# Supplementary note: single mutations in a nanobody against a TPR repeat protein

Phe98 of the target is an aromatic side chain on a helix, and four residues of the starting nanobody pack against it: Val50, Asn52 and Lys58 from CDR2, and Tyr98 from CDR3. Around it lie polar and charged neighbours, including the target's Asn68, Asn99, Asp95 and Lys106, so a binder here must satisfy both greasy and polar surfaces. The target is a TPR repeat protein from an uncultured bacterium, and the sequence shown may be one domain of it. TPR repeats are helical hairpins that often serve as docking surfaces for other proteins.

All structures and binding outcomes below are computed, and none has been measured. Residues are numbered sequentially along each chain, not by an antibody scheme. Each design carries one new mutation and is compared with the current lead, the best design up to that point.

Target sequence: MKMTINLRKVLFFLLTLCLIGSAYAQDTALKEAEVAYTKEDYAKAIELYEGILKSNGESAAVYYNLGNTYYKAGKIAPAILNYERCLLLDPGDSDARFNLQMARQKTRAGW

Starting nanobody, the first current lead: DVQLVESGGGLVQPGGSLRLSCAASESISPFSPMAWYRQGPGEQRELVAVINHADETKYADSVKGRFTISRDNAKNMVYLLMSNLRPEDTAVYYCNRYGRGPWGQGTQVTVSS

Here is the predicted structure of the unmutated complex.
Amino acid sequence: MKMTINLRKVLFFLLTLCLIGSAYAQDTALKEAEVAYTKEDYAKAIELYEGILKSNGESAAVYYNLGNTYYKAGKIAPAILNYERCLLLDPGDSDARFNLQMARQKTRAGW
Amino acid sequence: DVQLVESGGGLVQPGGSLRLSCAASESISPFSPMAWYRQGPGEQRELVAVINHADETKYADSVKGRFTISRDNAKNMVYLLMSNLRPEDTAVYYCNRYGRGPWGQGTQVTVSS
């Protein structure tokens, strides 16, 4: 009883430390991706955002940022896909809805 | 977190022009669409213009062809150039991120002969 209680506390503490470390790594990667975007290195920003999705799972915010990055890179089809994925997770995201509308207008106007 | 301060309002005659400014206290996310809203006496706040991260814009029908929204991310500024002003444009004008509050004090525009 006493040893199993201590072991469960240690395991819970280690799990908590792992979650904190993962959150810190994600925050650093998000900042790096935004820096790459600001420097107009869209290929690197895309790589970083997609890496976050792969390692940390789906995120409406990351889908939105990735959509914006594809849009600036002139890759309108992937931009639309990512905006739609954002809206599946967060249907109330007015930013994503506005940008999706703009991206769709480009496909009709610009072939 | 980000404080947005509107300025440039005033009293103007019909047909006149004004340029509104919106200063952000710190860098706004390059991904955030920005907007101007207005609220006339006894009326609800309405969307006037939106500009997104790629400088694409949308306007309320009542201001199309007369108002121009723009942004300067290096200066953390958003602008609304208003031309051919009408008495109906009399309102307090607010700048914010698209679809969000809270609201600042705004800047009063009064169009009166």

## 1. Pro30Ile

Pro30 sits in CDR1 of the binder, where it packs against the target's Glu34 and Tyr37. The mutation replaces its compact ring with a branched, greasy chain. Predicted affinity rises, and Ile30 is carried forward. The new side chain still packs on Tyr37, but its contact with Glu34 drops out. The contact list therefore doesn't explain the gain; a larger hydrophobic surface against the tyrosine is a plausible reason, no more.

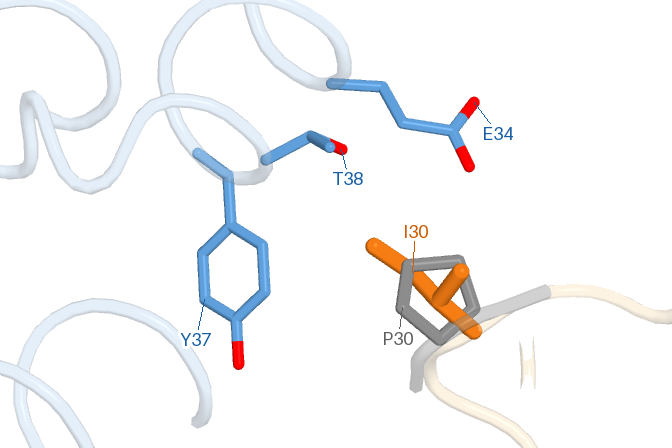
Pro30Ile in close-up, with the old side chain gray, the new one orange, and the target's Glu34, Tyr37 and Thr38 blue. Throughout, dashed lines are the polar contacts of just the one model drawn; the discussion ignores those that don't recur across predictions.

## 2. Phe31Asn

Phe31, next along CDR1, packs on the target's Tyr37, Asn65 and Asn68, while its backbone hydrogen-bonds to Tyr64. Asparagine is smaller and polar. With this change predicted affinity falls, so Phe31 stays. The backbone hydrogen bond survives, but the side-chain packing disappears. Elsewhere, Asn52 loses its hydrogen bond to the target's Asn99, and Lys58 its packing on Phe98, while His53 gains packing on Asn99. The likely cause is the loss of the aromatic ring.

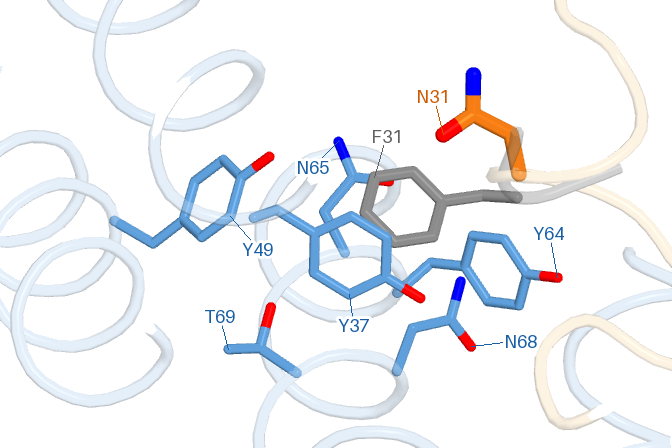
Phe31Asn beside the target's Tyr37, Tyr49, Tyr64, Asn65, Asn68 and Thr69.

## 3. His53Tyr

His53 in CDR2 is a busy residue. Its side chain hydrogen-bonds to the backbone of the target's Asn68 and to Asn99, and it packs on Asn68, Tyr71 and Lys72. Tyrosine keeps an aromatic ring but is larger. Predicted affinity falls sharply, and the current lead is unchanged. Tyr53 still packs on all three residues, adds Asn99, and hydrogen-bonds to Tyr83. It loses both of histidine's hydrogen bonds, which probably matter more than the extra packing.

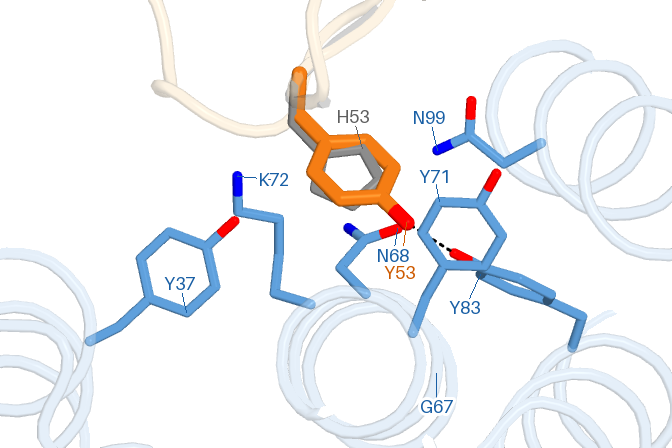
His53Tyr, drawn with the target's Tyr37, Gly67, Asn68, Tyr71, Lys72, Tyr83 and Asn99.

## 4. Glu56Lys

Glu56, also in CDR2, hydrogen-bonds to the target's Tyr71, packs on Tyr71 and Met102, and forms a salt bridge with Lys106. The mutation reverses its charge. The result is a fall in predicted affinity, and Glu56 is retained. Only the packing on Met102 remains. A positive side chain can't pair with Lys106 and would tend to repel it, which is the likely reason.

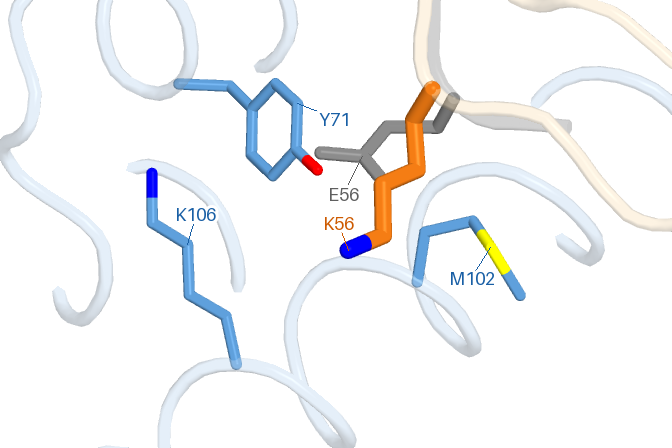
Glu56Lys near the target's Tyr71, Met102 and Lys106.

## 5. Gly99Arg

Gly99 lies in CDR3 and has no lasting contact with the target. Arginine puts a long, positively charged side chain where there was none. Predicted affinity rises, making this the current lead, with Ile30 and Arg99 together. Yet the new arginine merely grazes the target's Ser94, so the contacts don't account for the improvement.

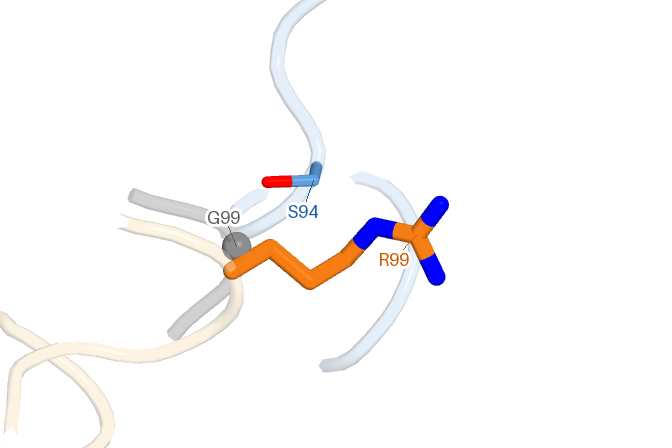
Gly99Arg and the target's Ser94.

## 6. Tyr98Ser

Tyr98 of the binder, in CDR3, packs on the target's Ser94 and Phe98. Serine removes the whole aromatic ring. Here predicted affinity drops by a large margin, and the mutation is not kept. Ser98 makes only a marginal contact with Ser94 and none with Phe98. Two neighbouring interactions also vanish: Asn52's hydrogen bond to Asn99 and Arg100's salt bridge with Asp95. Losing the ring that covers the target's Phe98 is the likely root of the problem.

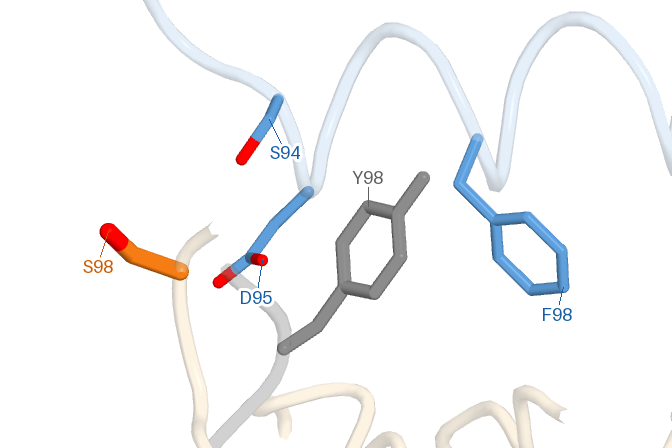
Tyr98Ser facing the target's Ser94, Asp95 and Phe98.

## 7. Phe31Ile

This design returns to Phe31, which packs on the target's Tyr37, Asn65 and Asn68 and hydrogen-bonds through its backbone to Tyr64. Isoleucine is greasy like phenylalanine but has no ring. Predicted affinity falls a long way, and Phe31 stays again. The backbone now hydrogen-bonds to both Tyr64 and Asn68, yet the side-chain packing is gone. As with asparagine, the missing ring is the likely reason; hydrophobic character alone doesn't replace it.

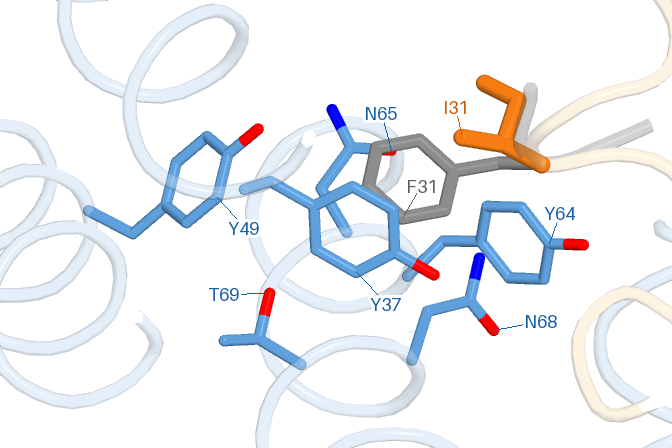
Phe31Ile among the target's Tyr37, Tyr49, Tyr64, Asn65, Asn68 and Thr69.

## 8. Val50Arg

Val50, at the start of CDR2, packs its small hydrophobic side chain on the target's Phe98. Arginine is much longer and carries a positive charge. A steep fall in predicted affinity follows, so Val50 remains. The modelling gives no trustworthy placement for this variant, and its contacts can't be read. Most likely, a bulky charged group is poorly suited to a spot that holds a small greasy one against an aromatic ring.

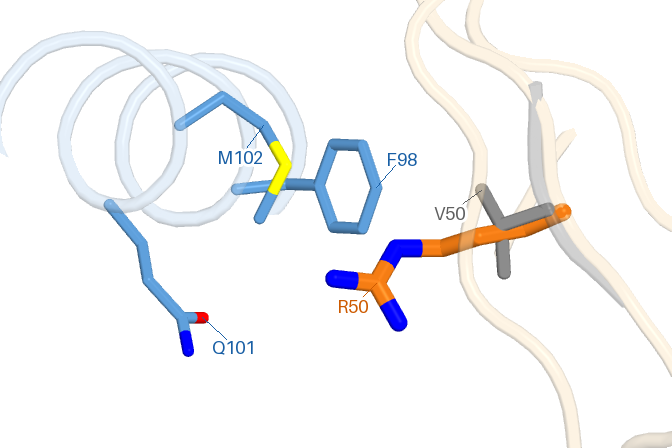
Val50Arg laid onto the earlier design's pose, with the target's Phe98, Gln101 and Met102.

## 9. Arg100Trp

Arg100 in CDR3 forms a salt bridge with the target's Asp95. Tryptophan offers a large aromatic surface but no charge. Predicted affinity falls, leaving the current lead in place. Trp100 finds no stable contact with the target. The simplest inference is that the lost charge pairing isn't repaid by any new packing.

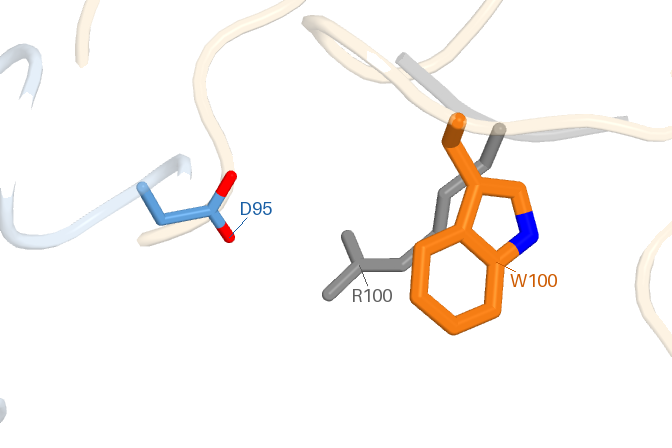
Arg100Trp and the target's Asp95.

## 10. His53Leu

His53 is tested again, with its hydrogen bonds to Asn99 and the backbone of Asn68, and its packing on Asn68, Tyr71 and Lys72. Leucine is hydrophobic and can't hydrogen-bond through its side chain. Predicted affinity plunges, and His53 is kept. No reliable pose emerges, so the new contacts are unknown. Losing the polar interactions is the probable cause, in line with the tyrosine variant.

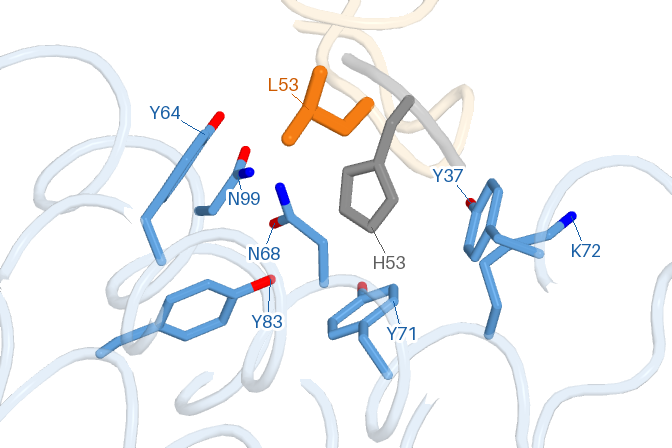
His53Leu laid onto the earlier design's pose, with the target's Tyr37, Tyr64, Asn68, Tyr71, Lys72, Tyr83 and Asn99.

## 11. His53Thr

At the same position, threonine replaces histidine and the contacts just described. It is polar, but smaller and without a ring. Again predicted affinity falls heavily, and the mutation is dropped. The predicted placement is too uncertain to interpret. Threonine may be too short to replace histidine's combination of packing and hydrogen bonding.

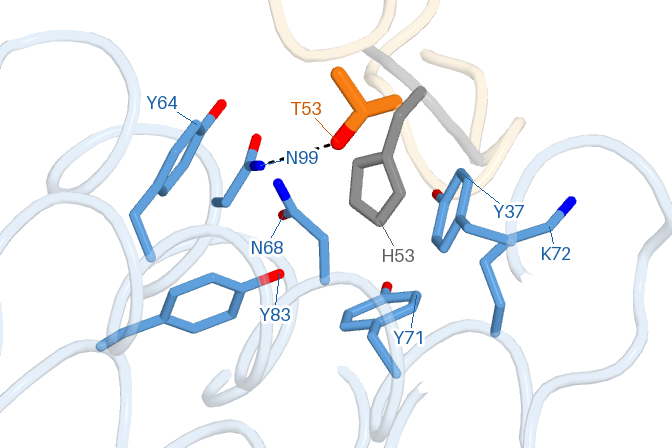
His53Thr near the target's Tyr37, Tyr64, Asn68, Tyr71, Lys72, Tyr83 and Asn99.

## 12. Arg100Asn

Arg100, still paired with the target's Asp95, is now exchanged for asparagine, which is polar but shorter and uncharged. Predicted affinity falls, and Arg100 stays. Asn100 has no steady contact with the target. Together with the tryptophan result, this suggests that the positive charge is what counts in this setting.

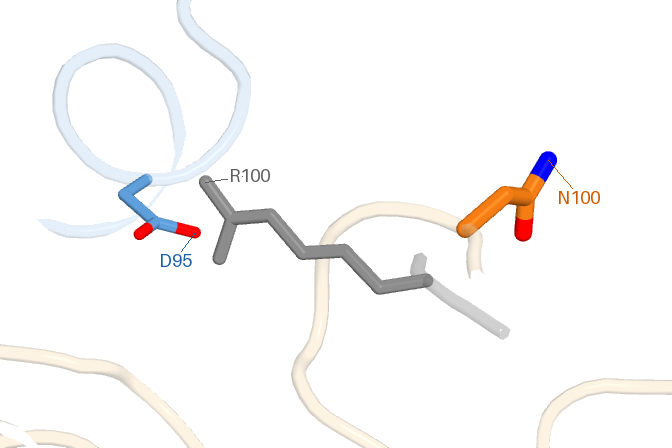
Arg100Asn and the target's Asp95.

## 13. Asn52Arg

Asn52 in CDR2 packs on the target's Phe98 and Asn99 and hydrogen-bonds to Asn99. Arginine is longer and positively charged. Predicted affinity falls far below that of the current lead, which keeps Asn52. The model reaches no dependable pose, leaving the new contacts unresolved. Size and charge probably both count against arginine where a compact polar residue fits.

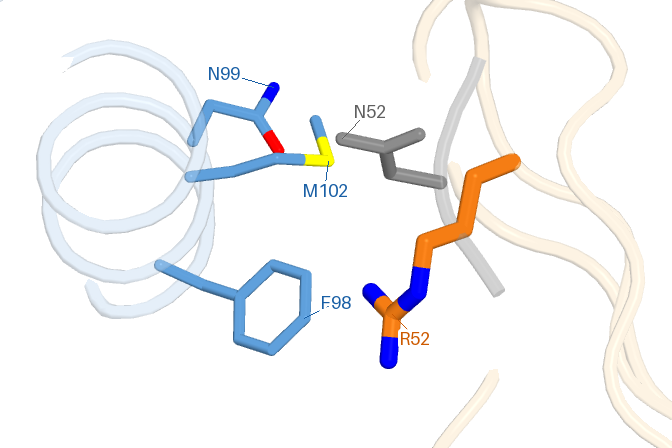
Asn52Arg beside the target's Phe98, Asn99 and Met102.

## 14. Pro33Val

Pro33, near the end of CDR1, packs on the target's Asp95. Valine is similarly small and hydrophobic, but its backbone can donate a hydrogen bond, which proline's cannot. Predicted affinity rises, and Val33 joins Ile30 and Arg99 in the current lead. Val33 gains a backbone hydrogen bond to Asp95 and packs on both Asp95 and Phe98. Arg100's salt bridge with Asp95 disappears, but the new contacts plausibly outweigh it.

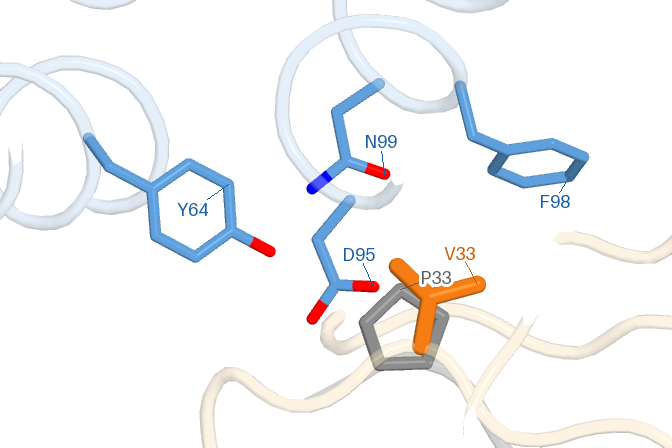
Pro33Val with the target's Tyr64, Asp95, Phe98 and Asn99.

## 15. Phe31Leu

In the current lead, Phe31 packs on the target's Tyr37, Tyr64, Asn65 and Asn68, and its backbone hydrogen-bonds to Tyr64. Leucine is a flexible, greasy side chain without a ring. Predicted affinity falls severely, so phenylalanine is kept. Leu31 preserves most of the contacts, including the hydrogen bond, but loses its packing on Tyr64; nearby, Ile30 loses Glu34. So modest a change in contacts hardly explains so large a drop, though the absent ring is again the likely factor.

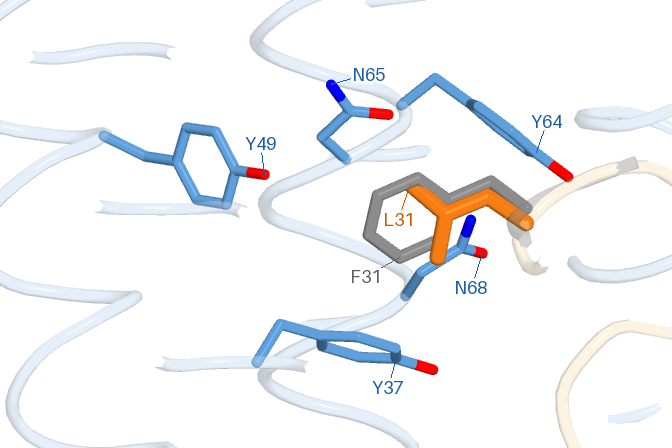
Phe31Leu among the target's Tyr37, Tyr49, Tyr64, Asn65 and Asn68.

## 16. Ser32Ala

Ser32 in CDR1 makes only a slight contact with the target's Asp95. Alanine removes its hydroxyl group and little else. Predicted affinity holds level, and the current lead keeps Ser32. Ala32 touches Asp95 just as lightly, while Asn52 gains packing on Asn99. The hydroxyl apparently contributes little.

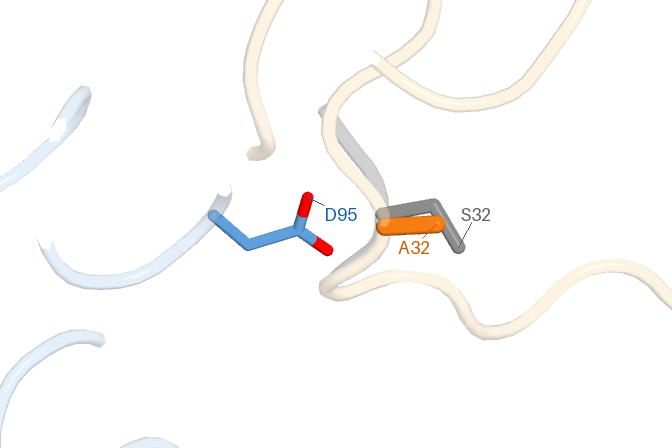
Ser32Ala and the target's Asp95.

## 17. Tyr98Phe

Tyr98 of the binder packs on the target's Ser94 and Phe98. Phenylalanine keeps the ring and removes only the hydroxyl. Predicted affinity is essentially unchanged, and Tyr98 is retained. The new side chain packs on the same two residues. Beside the serine variant, this suggests that the ring matters here and the hydroxyl doesn't.

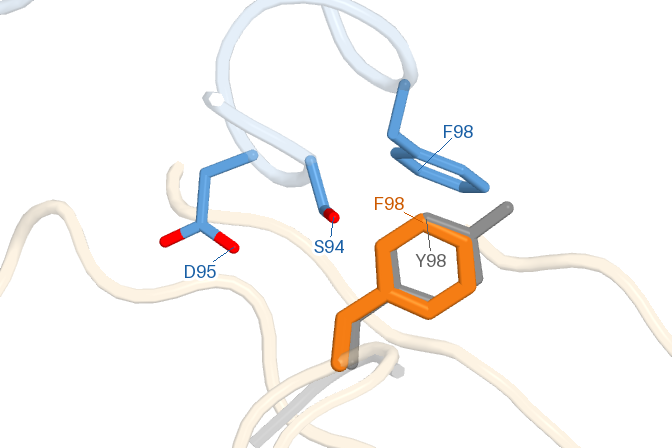
Tyr98Phe with the target's Ser94, Asp95 and Phe98.

## The best design

The best design carries Pro30Ile, Pro33Val and Gly99Arg, and its predicted affinity is far above that of the starting nanobody. Its modelled interface is confident.

Best nanobody: DVQLVESGGGLVQPGGSLRLSCAASESISIFSVMAWYRQGPGEQRELVAVINHADETKYADSVKGRFTISRDNAKNMVYLLMSNLRPEDTAVYYCNRYRRGPWGQGTQVTVSS

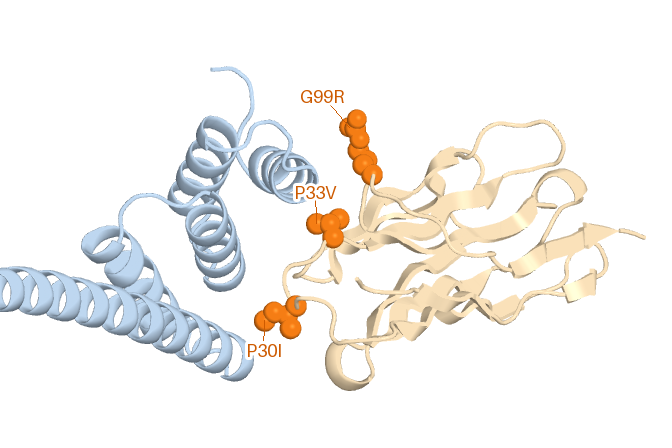
The whole complex, with the target pale blue, the binder pale orange, and the side chains that differ from the start shown as orange spheres.

## What this target wants from a binder

The predictions favor an aromatic ring at binder position 31, among the target's Tyr37, Tyr64, Asn65 and Asn68; asparagine, isoleucine and leucine all do worse. Position 98 also favors a ring, against the target's Phe98, and tyrosine and phenylalanine serve equally well.

Histidine is favored at position 53, where it combines packing with hydrogen bonds to Asn68 and Asn99; tyrosine, leucine and threonine all fail to match it. Position 56 favors a negative charge facing Lys106. Near Phe98, a small hydrophobic residue at 50 and a compact polar one at 52 are preferred to arginine, the only alternative tried at either.

In CDR1, isoleucine at 30 and valine at 33 are predicted improvements over proline, the latter with a new backbone hydrogen bond to Asp95. Arginine at 99 also helps, for reasons the contacts leave open. Arginine at 100 beats tryptophan and asparagine while it pairs with Asp95, but that pairing is absent once Val33 is present, and its value there is untested. Position 32 tolerates alanine.

The things to avoid, on these predictions, are losing the rings at 31 and 98, replacing His53, reversing the charge at 56, and placing arginine at 50 or 52.